The binder covered an exposed strand edge on a DUF1292 domain-containing protein from Paenibacillus, together with the neighboring sheet face and a row of acidic helical side chains. All structures were computed, and the effect of each substitution was inferred from those predictions rather than measured.

The target had the sequence MELHIQEANMTKNADQSLQGNVVFRLEGYQFPYEISFFSKKGRDWDYSLHFTSESGDEEEFLKLDQRLTDDDDLFDALLDAALEQESEQ

The starting design, a 92-residue minibinder, had the sequence QAAAAAARRRRRRAFRRFVVEVMRILHDQREGRLSAEETTRRIIEAMEAFDEQAEFVLEDEDFSEWSPETRRRFILRLNGDYLVRMGSRERR

This is the structural model for those sequences.
């Protein structure tokens, strides 16, 4: 798996919840995609996988979605990329 | 050219706020603070706040069945331009 991180952010909100974004491209995929993260306490994570604001391909997106579900290392790599960018509040 | 780029950046930020707001609403439902009806209403309000002209299509969703132990997934289409898939996972 060849993962390229194009943008990564993580911000702590006033209520101490965390939110972040990662824009990334996997080798062999035509488009970059974005994953957003939210956690109230930093333990359980919600995520949103979506197109970037520019473009995507539906069949490719659904393959990526399945792979994200099946590949814990991919999910963890994306979340870690965002967490590495956590700024001091 | 500069004005168009600024508008795209504003919309990207608005979209990111929207998906975070939806994730926060779903989290509150999983914790028992919102009924299924209130969850649906709040998500519709968030969609309208993002872009009241957009057509949203929800697929594979029954918000009454979200739980912290289940990776729930749905597809949200936005004028055919955006696909969004949401889920949850515990970080080790």
């Amino acid at each position: 798996m060849e993962l390229h991180i194009q943008e990564a952010n993580m911000t702590k909100n006033a209520d101490q919840s965390l939110q972040g974004n990662v824009v990334f491209r996997l080798e062999g995929y035509q488009f970059p995609y974005e994953i957003s993260f939210f956690s109230k306490k930093g333990r359980d994570w919600d995520y949103s996988l979506h197109f970037t604001s520019e473009s995507g391909d539906e069949e490719e997106f659904l393959k990526l979605d399945q792979r994200l579900t099946d590949d814990d290392d991919l999910f963890d790599a994306l979340l870690d990329a965002a967490l590495e960018q956590e700024s001091e509040q | 050219q500069a004005a168009a780029a600024a508008a795209r950046r504003r919309r990207r930020r608005a979209f990111r706020r929207f998906v975070v707001e939806v994730m926060r609403i779903l989290h509150d439902q999983r914790e028992g603070r919102l009924s299924a009806e209130e969850t649906t209403r709040r998500i519709i309000e968030a969609m309208e706040a993002f872009d009241e002209q957009a057509e949203f299509v929800l697929e594979d969703e029954d918000f009454s069945e979200w739980s912290p132990e289940t990776r729930r997934r749905f597809i949200l289409r936005l004028n055919g331009d955006y696909l969004v898939r949401m889920g949850s996972r515990e970080r080790r």

The binder's third strand paired with the target's edge strand through backbone hydrogen bonds to Trp45, Tyr47, Leu49 and Phe51. Its first helix lay across the sheet, where binder Met23 rested on target residues including Phe38 and Tyr47. Several binder arginines formed salt bridges with the target's carboxylates. Each variant was built on the best design up to that point, the running best, and compared with it.

The binder carrying proline in place of Met86 was predicted to fall far short of the starting design in binding the target. The methionine had rested against target Ser48 in the middle of the paired strand; with proline, no reliable pose emerged. Proline lacks an amide hydrogen and restricts the backbone, so it probably distorted the strand. Met86 was retained.

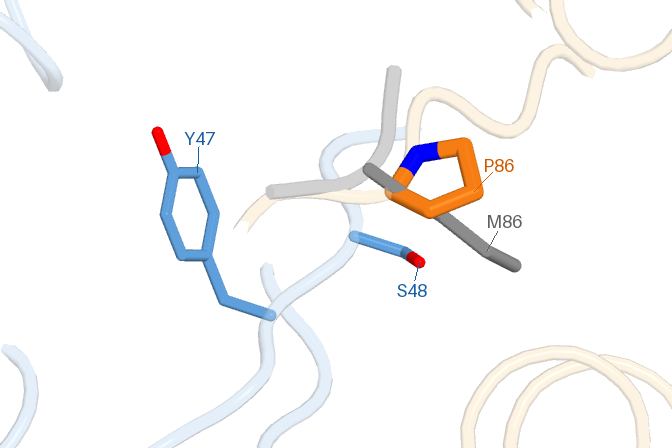
Proline (orange) in place of binder Met86 (gray), with target Tyr47 and Ser48 in blue. Here and below, any dashes link polar atoms that lie close in one sampled model; a bond that most other predictions lack is treated as absent in the text.

Arginine in place of Leu83 moved predicted binding downward. Like leucine, it lay against target Phe51, Glu58 and Phe61 and kept the backbone bond to Phe51. It added a salt bridge to Glu58, while binder Val84 lost contact with target His50. A charged group beside two aromatic rings may have cost more than the bridge returned, and leucine stayed.

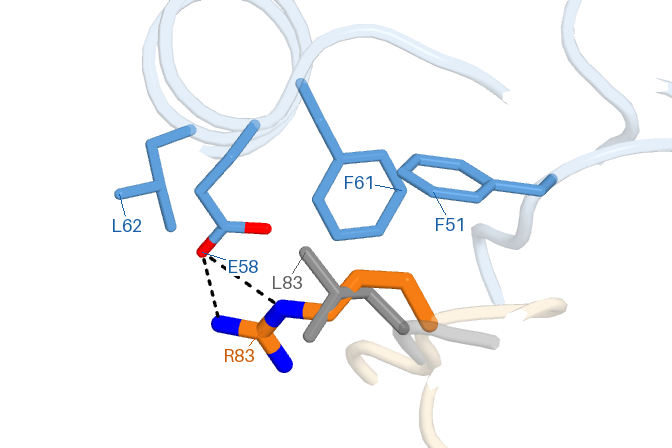
Arginine in place of binder Leu83, with target Phe51, Glu58, Phe61 and Leu62.

With lysine in place of Arg89, the binder was expected to bind more tightly. Both residues bridged to target Asp72, touched Phe75 and hydrogen-bonded to the backbones of Trp45 and Leu68. Lysine also reached Thr69, bonding to its backbone. Farther along the strand, binder Tyr82 engaged target Phe51 as Leu83 lost its backbone bond there. These shifts did not single out a cause, but the lysine was carried forward.

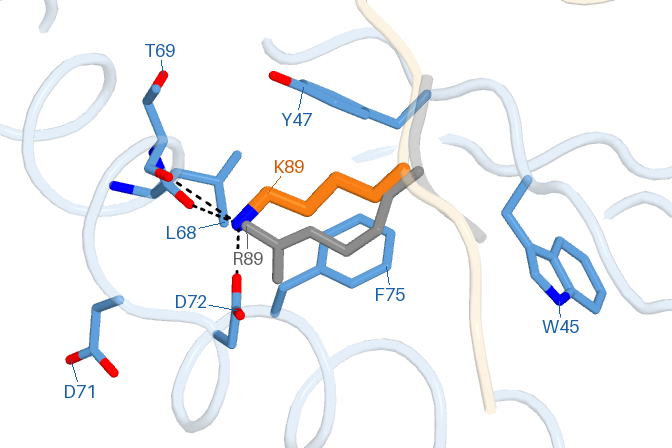
Lysine in place of binder Arg89, with target Trp45, Leu68, Thr69, Asp72 and Phe75.

The variant with isoleucine in place of Val84 was predicted to bind more avidly than the running best. Either side chain sat against target His50, and no new partner appeared. Isoleucine keeps the beta branching that suits a strand, and its extra carbon plausibly filled the space beside the histidine ring better. It joined Lys89 in the running best.

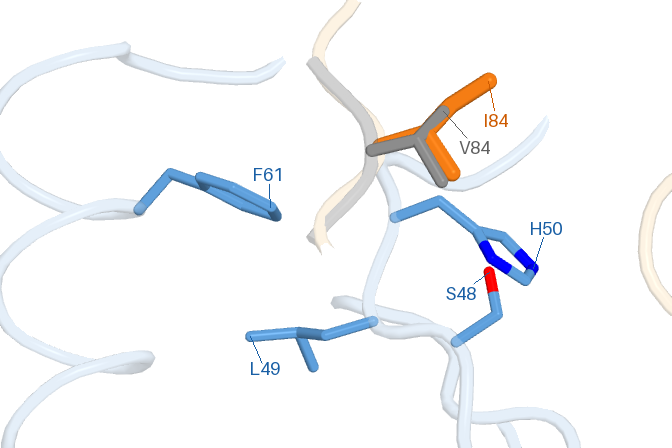
Isoleucine in place of binder Val84, with target Ser48, Leu49, His50 and Phe61.

Compared with the running best, the binder with leucine in place of Val20 showed essentially no change in predicted affinity. From the first helix, valine touched target Gln19, and the longer leucine reached Phe38 as well. The added hydrophobic contact brought no evident benefit, so valine remained.

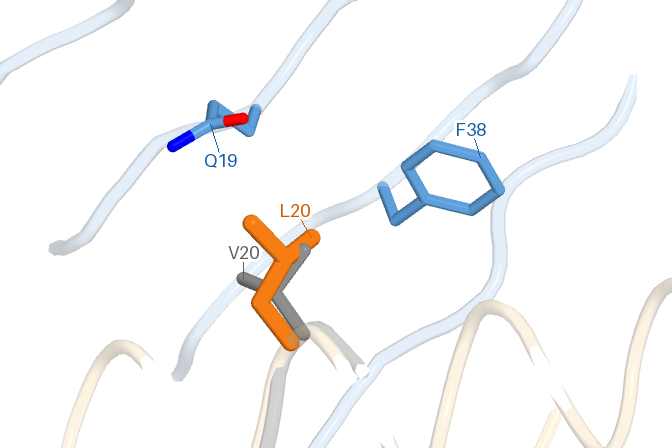
Leucine in place of binder Val20, with target Gln19 and Phe38.

Tryptophan in place of Ile84 gave a variant expected to bind much more weakly. The indole still met target His50, but the surrounding contacts rearranged. Binder Val19 left His50, Arg77 lost its salt bridge to target Glu58, and Tyr82 lost its bond to the backbone of target Phe51. New hydrogen bonds from binder Leu83 and Ser88 did not compensate. The site apparently had room for isoleucine, which was kept, but not for a double ring.

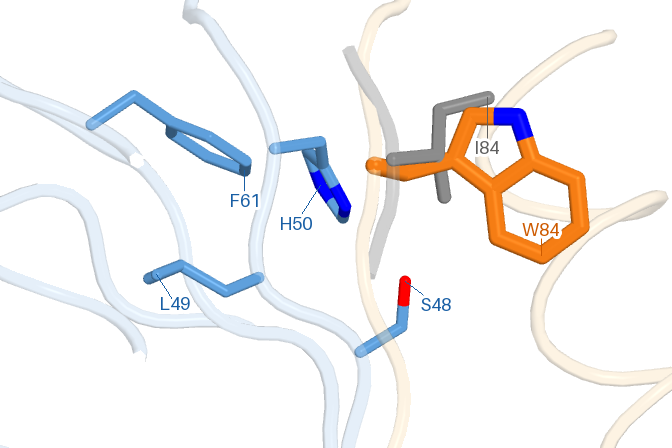
Tryptophan in place of binder Ile84, with target Ser48, Leu49, His50 and Phe61.

The binder carrying alanine in place of Arg73 underperformed the running best in predicted binding. Reaching from a loop, the arginine had formed a salt bridge with target Asp65 and a hydrogen bond with Thr69. Alanine made no lasting contact, and binder Arg12 also lost its bridge to target Glu34. The acidic helix seemed to favor a long, basic partner, and Arg73 was preserved.

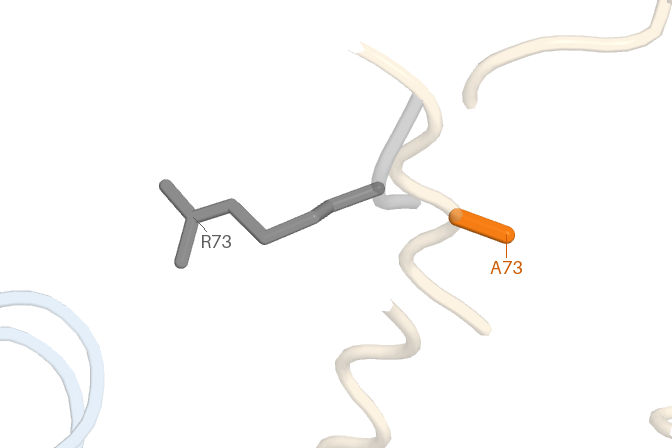
Alanine in place of binder Arg73, with the old binder laid onto the new pose and no target residue close enough to be drawn.

Phenylalanine in place of Met86 shifted predicted binding upward. The ring lay on target Ser48, as methionine had. Neighboring binder Arg85 gained a hydrogen bond from its backbone to Ser48, although Val19 lost contact with target His50. Phenylalanine is well suited to strands, and its rigid, flat side chain may have covered the small serine more effectively. The running best now held Ile84, Phe86 and Lys89.

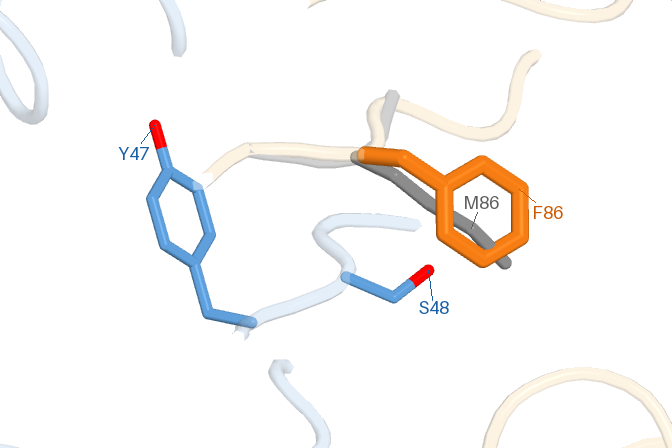
Phenylalanine in place of binder Met86, with target Tyr47 and Ser48.

With glycine in place of Tyr82, the binder was expected to bind less tightly. At the start of the third strand, tyrosine had leaned on target Phe51 and hydrogen-bonded to the backbones of Phe51 and Thr52. Glycine only grazed Phe51, and distant binder Arg92 lost a salt bridge to target Asp76. Removing the ring and freeing the backbone probably loosened this end of the pairing, so tyrosine stayed.

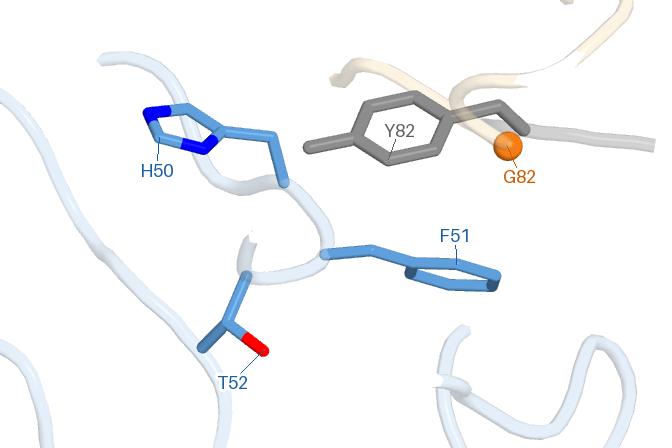
Glycine in place of binder Tyr82, with target His50, Phe51 and Thr52.

Leucine in place of Val20, now in the design containing Phe86, was predicted to bind about as avidly as the running best. Leucine again added target Phe38 to the existing Gln19 contact, while binder Arg24 lost a hydrogen bond to target Ser17. The extra reach thus appeared neutral in both backgrounds, and Val20 was left unchanged.

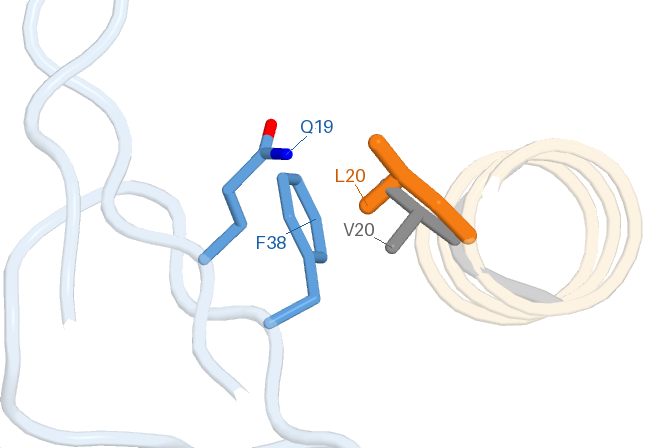
Leucine in place of binder Val20 in the Phe86 background, with target Gln19 and Phe38.

The binder with leucine in place of Glu90 showed neither a clear gain nor a clear loss in predicted affinity. Near the end of the third strand, glutamate had placed its negative charge close to target Asp44. Leucine removed that pairing of like charges and rested against the aspartate. Any repulsion may have been mild, or leucine may have been an equally poor neighbor for a carboxylate. The substitution was not adopted.

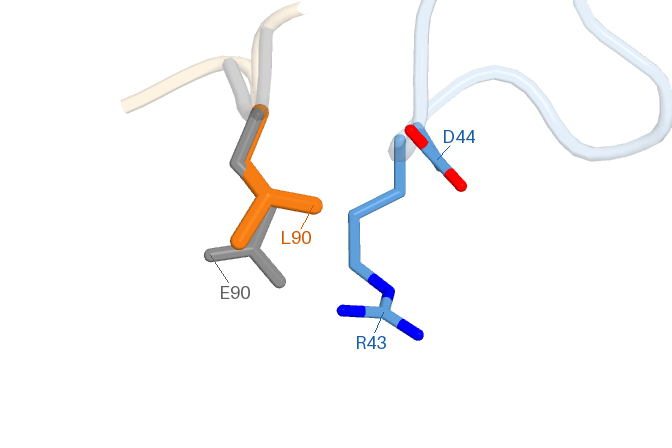
Leucine in place of binder Glu90, with target Arg43 and Asp44.

Isoleucine in place of Gly87 produced a variant expected to bind far more weakly. Glycine had contributed only backbone hydrogen bonding to target Tyr47. Isoleucine preserved this and pressed its side chain against the tyrosine, but binder Lys89 shifted from target Thr69 toward Tyr47, and binder Ser88 parted from target Asp46. The added bulk probably crowded a spot where the chains needed to approach closely. Glycine was retained.

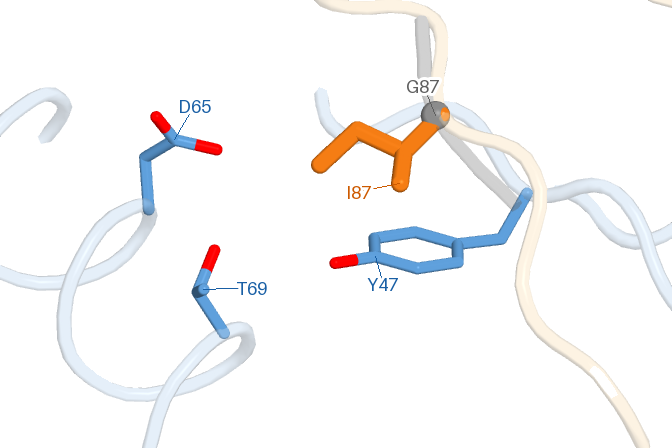
Isoleucine in place of binder Gly87, with target Tyr47, Asp65 and Thr69.

The binder carrying tyrosine in place of Lys89 roughly matched the running best in predicted binding. It gave up the salt bridge to target Asp72 and the bonds to the backbones of Leu68 and Thr69. In exchange, the ring lay against Asp72, Phe75 and Asp76 and hydrogen-bonded to Asp76, while the backbone bond to Trp45 persisted. The two sets of interactions appeared to be of similar value, and lysine remained.

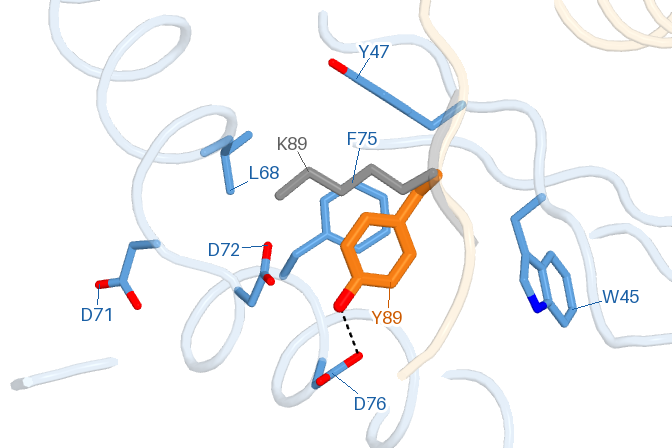
Tyrosine in place of binder Lys89, with target Trp45, Asp72, Phe75 and Asp76.

Alanine in place of Arg77 lowered predicted binding. The arginine had extended from the binder's second strand to form a salt bridge with target Glu58, whereas alanine had no steady partner. Since no other contact changed, the missing charge pair was the simplest explanation. Arg77 was kept.

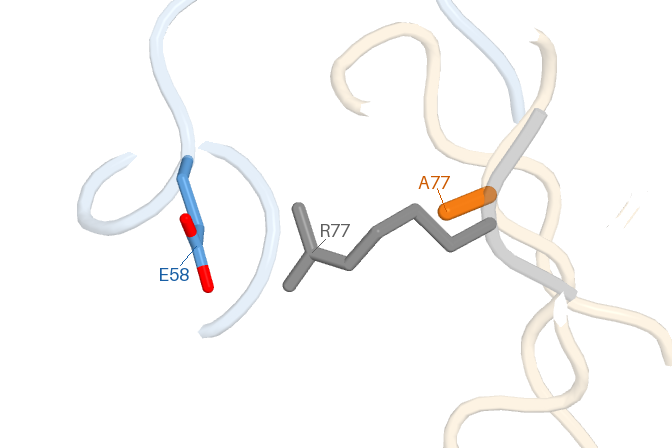
Alanine in place of binder Arg77, with target Glu58.

With tyrosine in place of Phe15, the binder was expected to hold the target less tightly. Phenylalanine had reached from the first helix to target His50. Tyrosine did not sustain that contact, and the salt bridge from binder Arg12 to target Glu34 disappeared. The added hydroxyl may have been hard to accommodate without displacing the ring, and phenylalanine stayed.

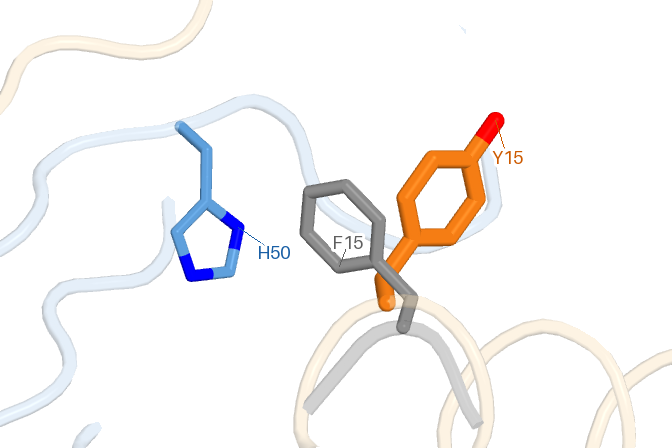
Tyrosine in place of binder Phe15, with target His50.

The variant with tryptophan in place of Lys89 was predicted to bind about as avidly as the running best. Tryptophan kept the backbone bond to target Trp45 and nestled against Tyr47 and Phe75. Lysine's bonds to target Leu68, Thr69 and Asp72 were lost, as was the backbone bond from binder Arg91 to target Arg43. Aromatic packing evidently could stand in for the polar interactions, but it offered no advantage, and lysine was retained.

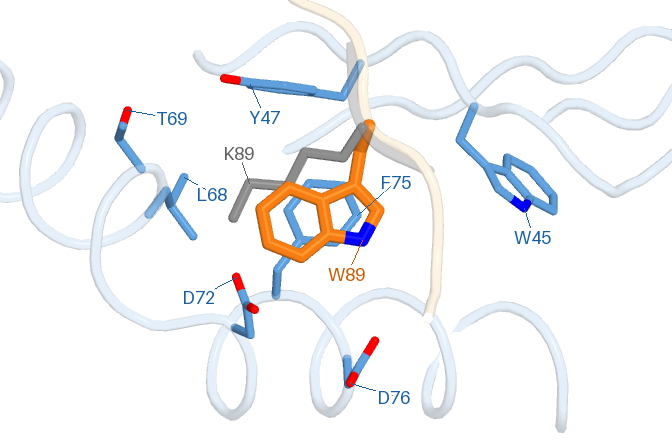
Tryptophan in place of binder Lys89, with target Trp45, Tyr47, Asp72 and Phe75.

The best design overall therefore combined isoleucine in place of Val84, phenylalanine in place of Met86 and lysine in place of Arg89. It had a confidently modelled interface and was predicted to bind far better than the starting design.

Its sequence was QAAAAAARRRRRRAFRRFVVEVMRILHDQREGRLSAEETTRRIIEAMEAFDEQAEFVLEDEDFSEWSPETRRRFILRLNGDYLIRFGSKERR

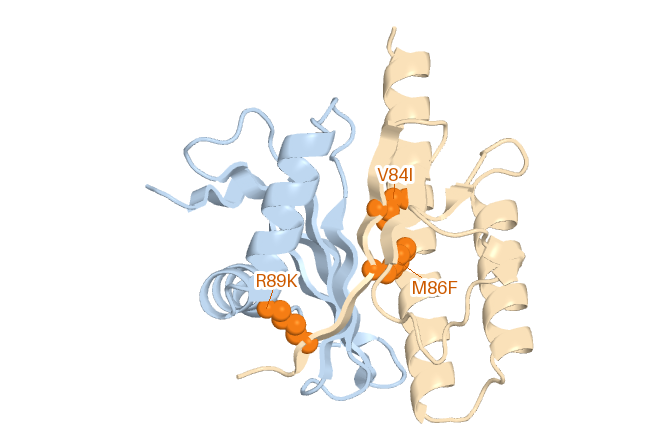
The final complex, with the target in pale blue, the binder in pale orange and the side chains that differ from the start as orange spheres.

Taken together, the predictions favored a regular binder strand paired closely with the target's edge from Trp45 to Phe51. Along it, they preferred Tyr82 and Leu83 at target Phe51, a medium-sized branched Ile84 at target His50, Phe86 over target Ser48, and glycine at position 87 opposite target Tyr47. Binder position 89 was more permissive: lysine improved on arginine, and tyrosine or tryptophan served about equally well, so a positive charge seemed optional there.

Beyond the strand, the predictions favored binder Phe15 against target His50, and basic side chains at binder positions 73 and 77 to meet target Asp65 and Glu58. Leucine at position 20 or 90 made little difference, and the broad contact made by binder Met23 went untested. The predictions argued most strongly against proline within the paired strand and excess bulk at positions 84 and 87. They also disfavored arginine at 83, a ring hydroxyl at 15, and stripping away the side chains at 73, 77 or 82.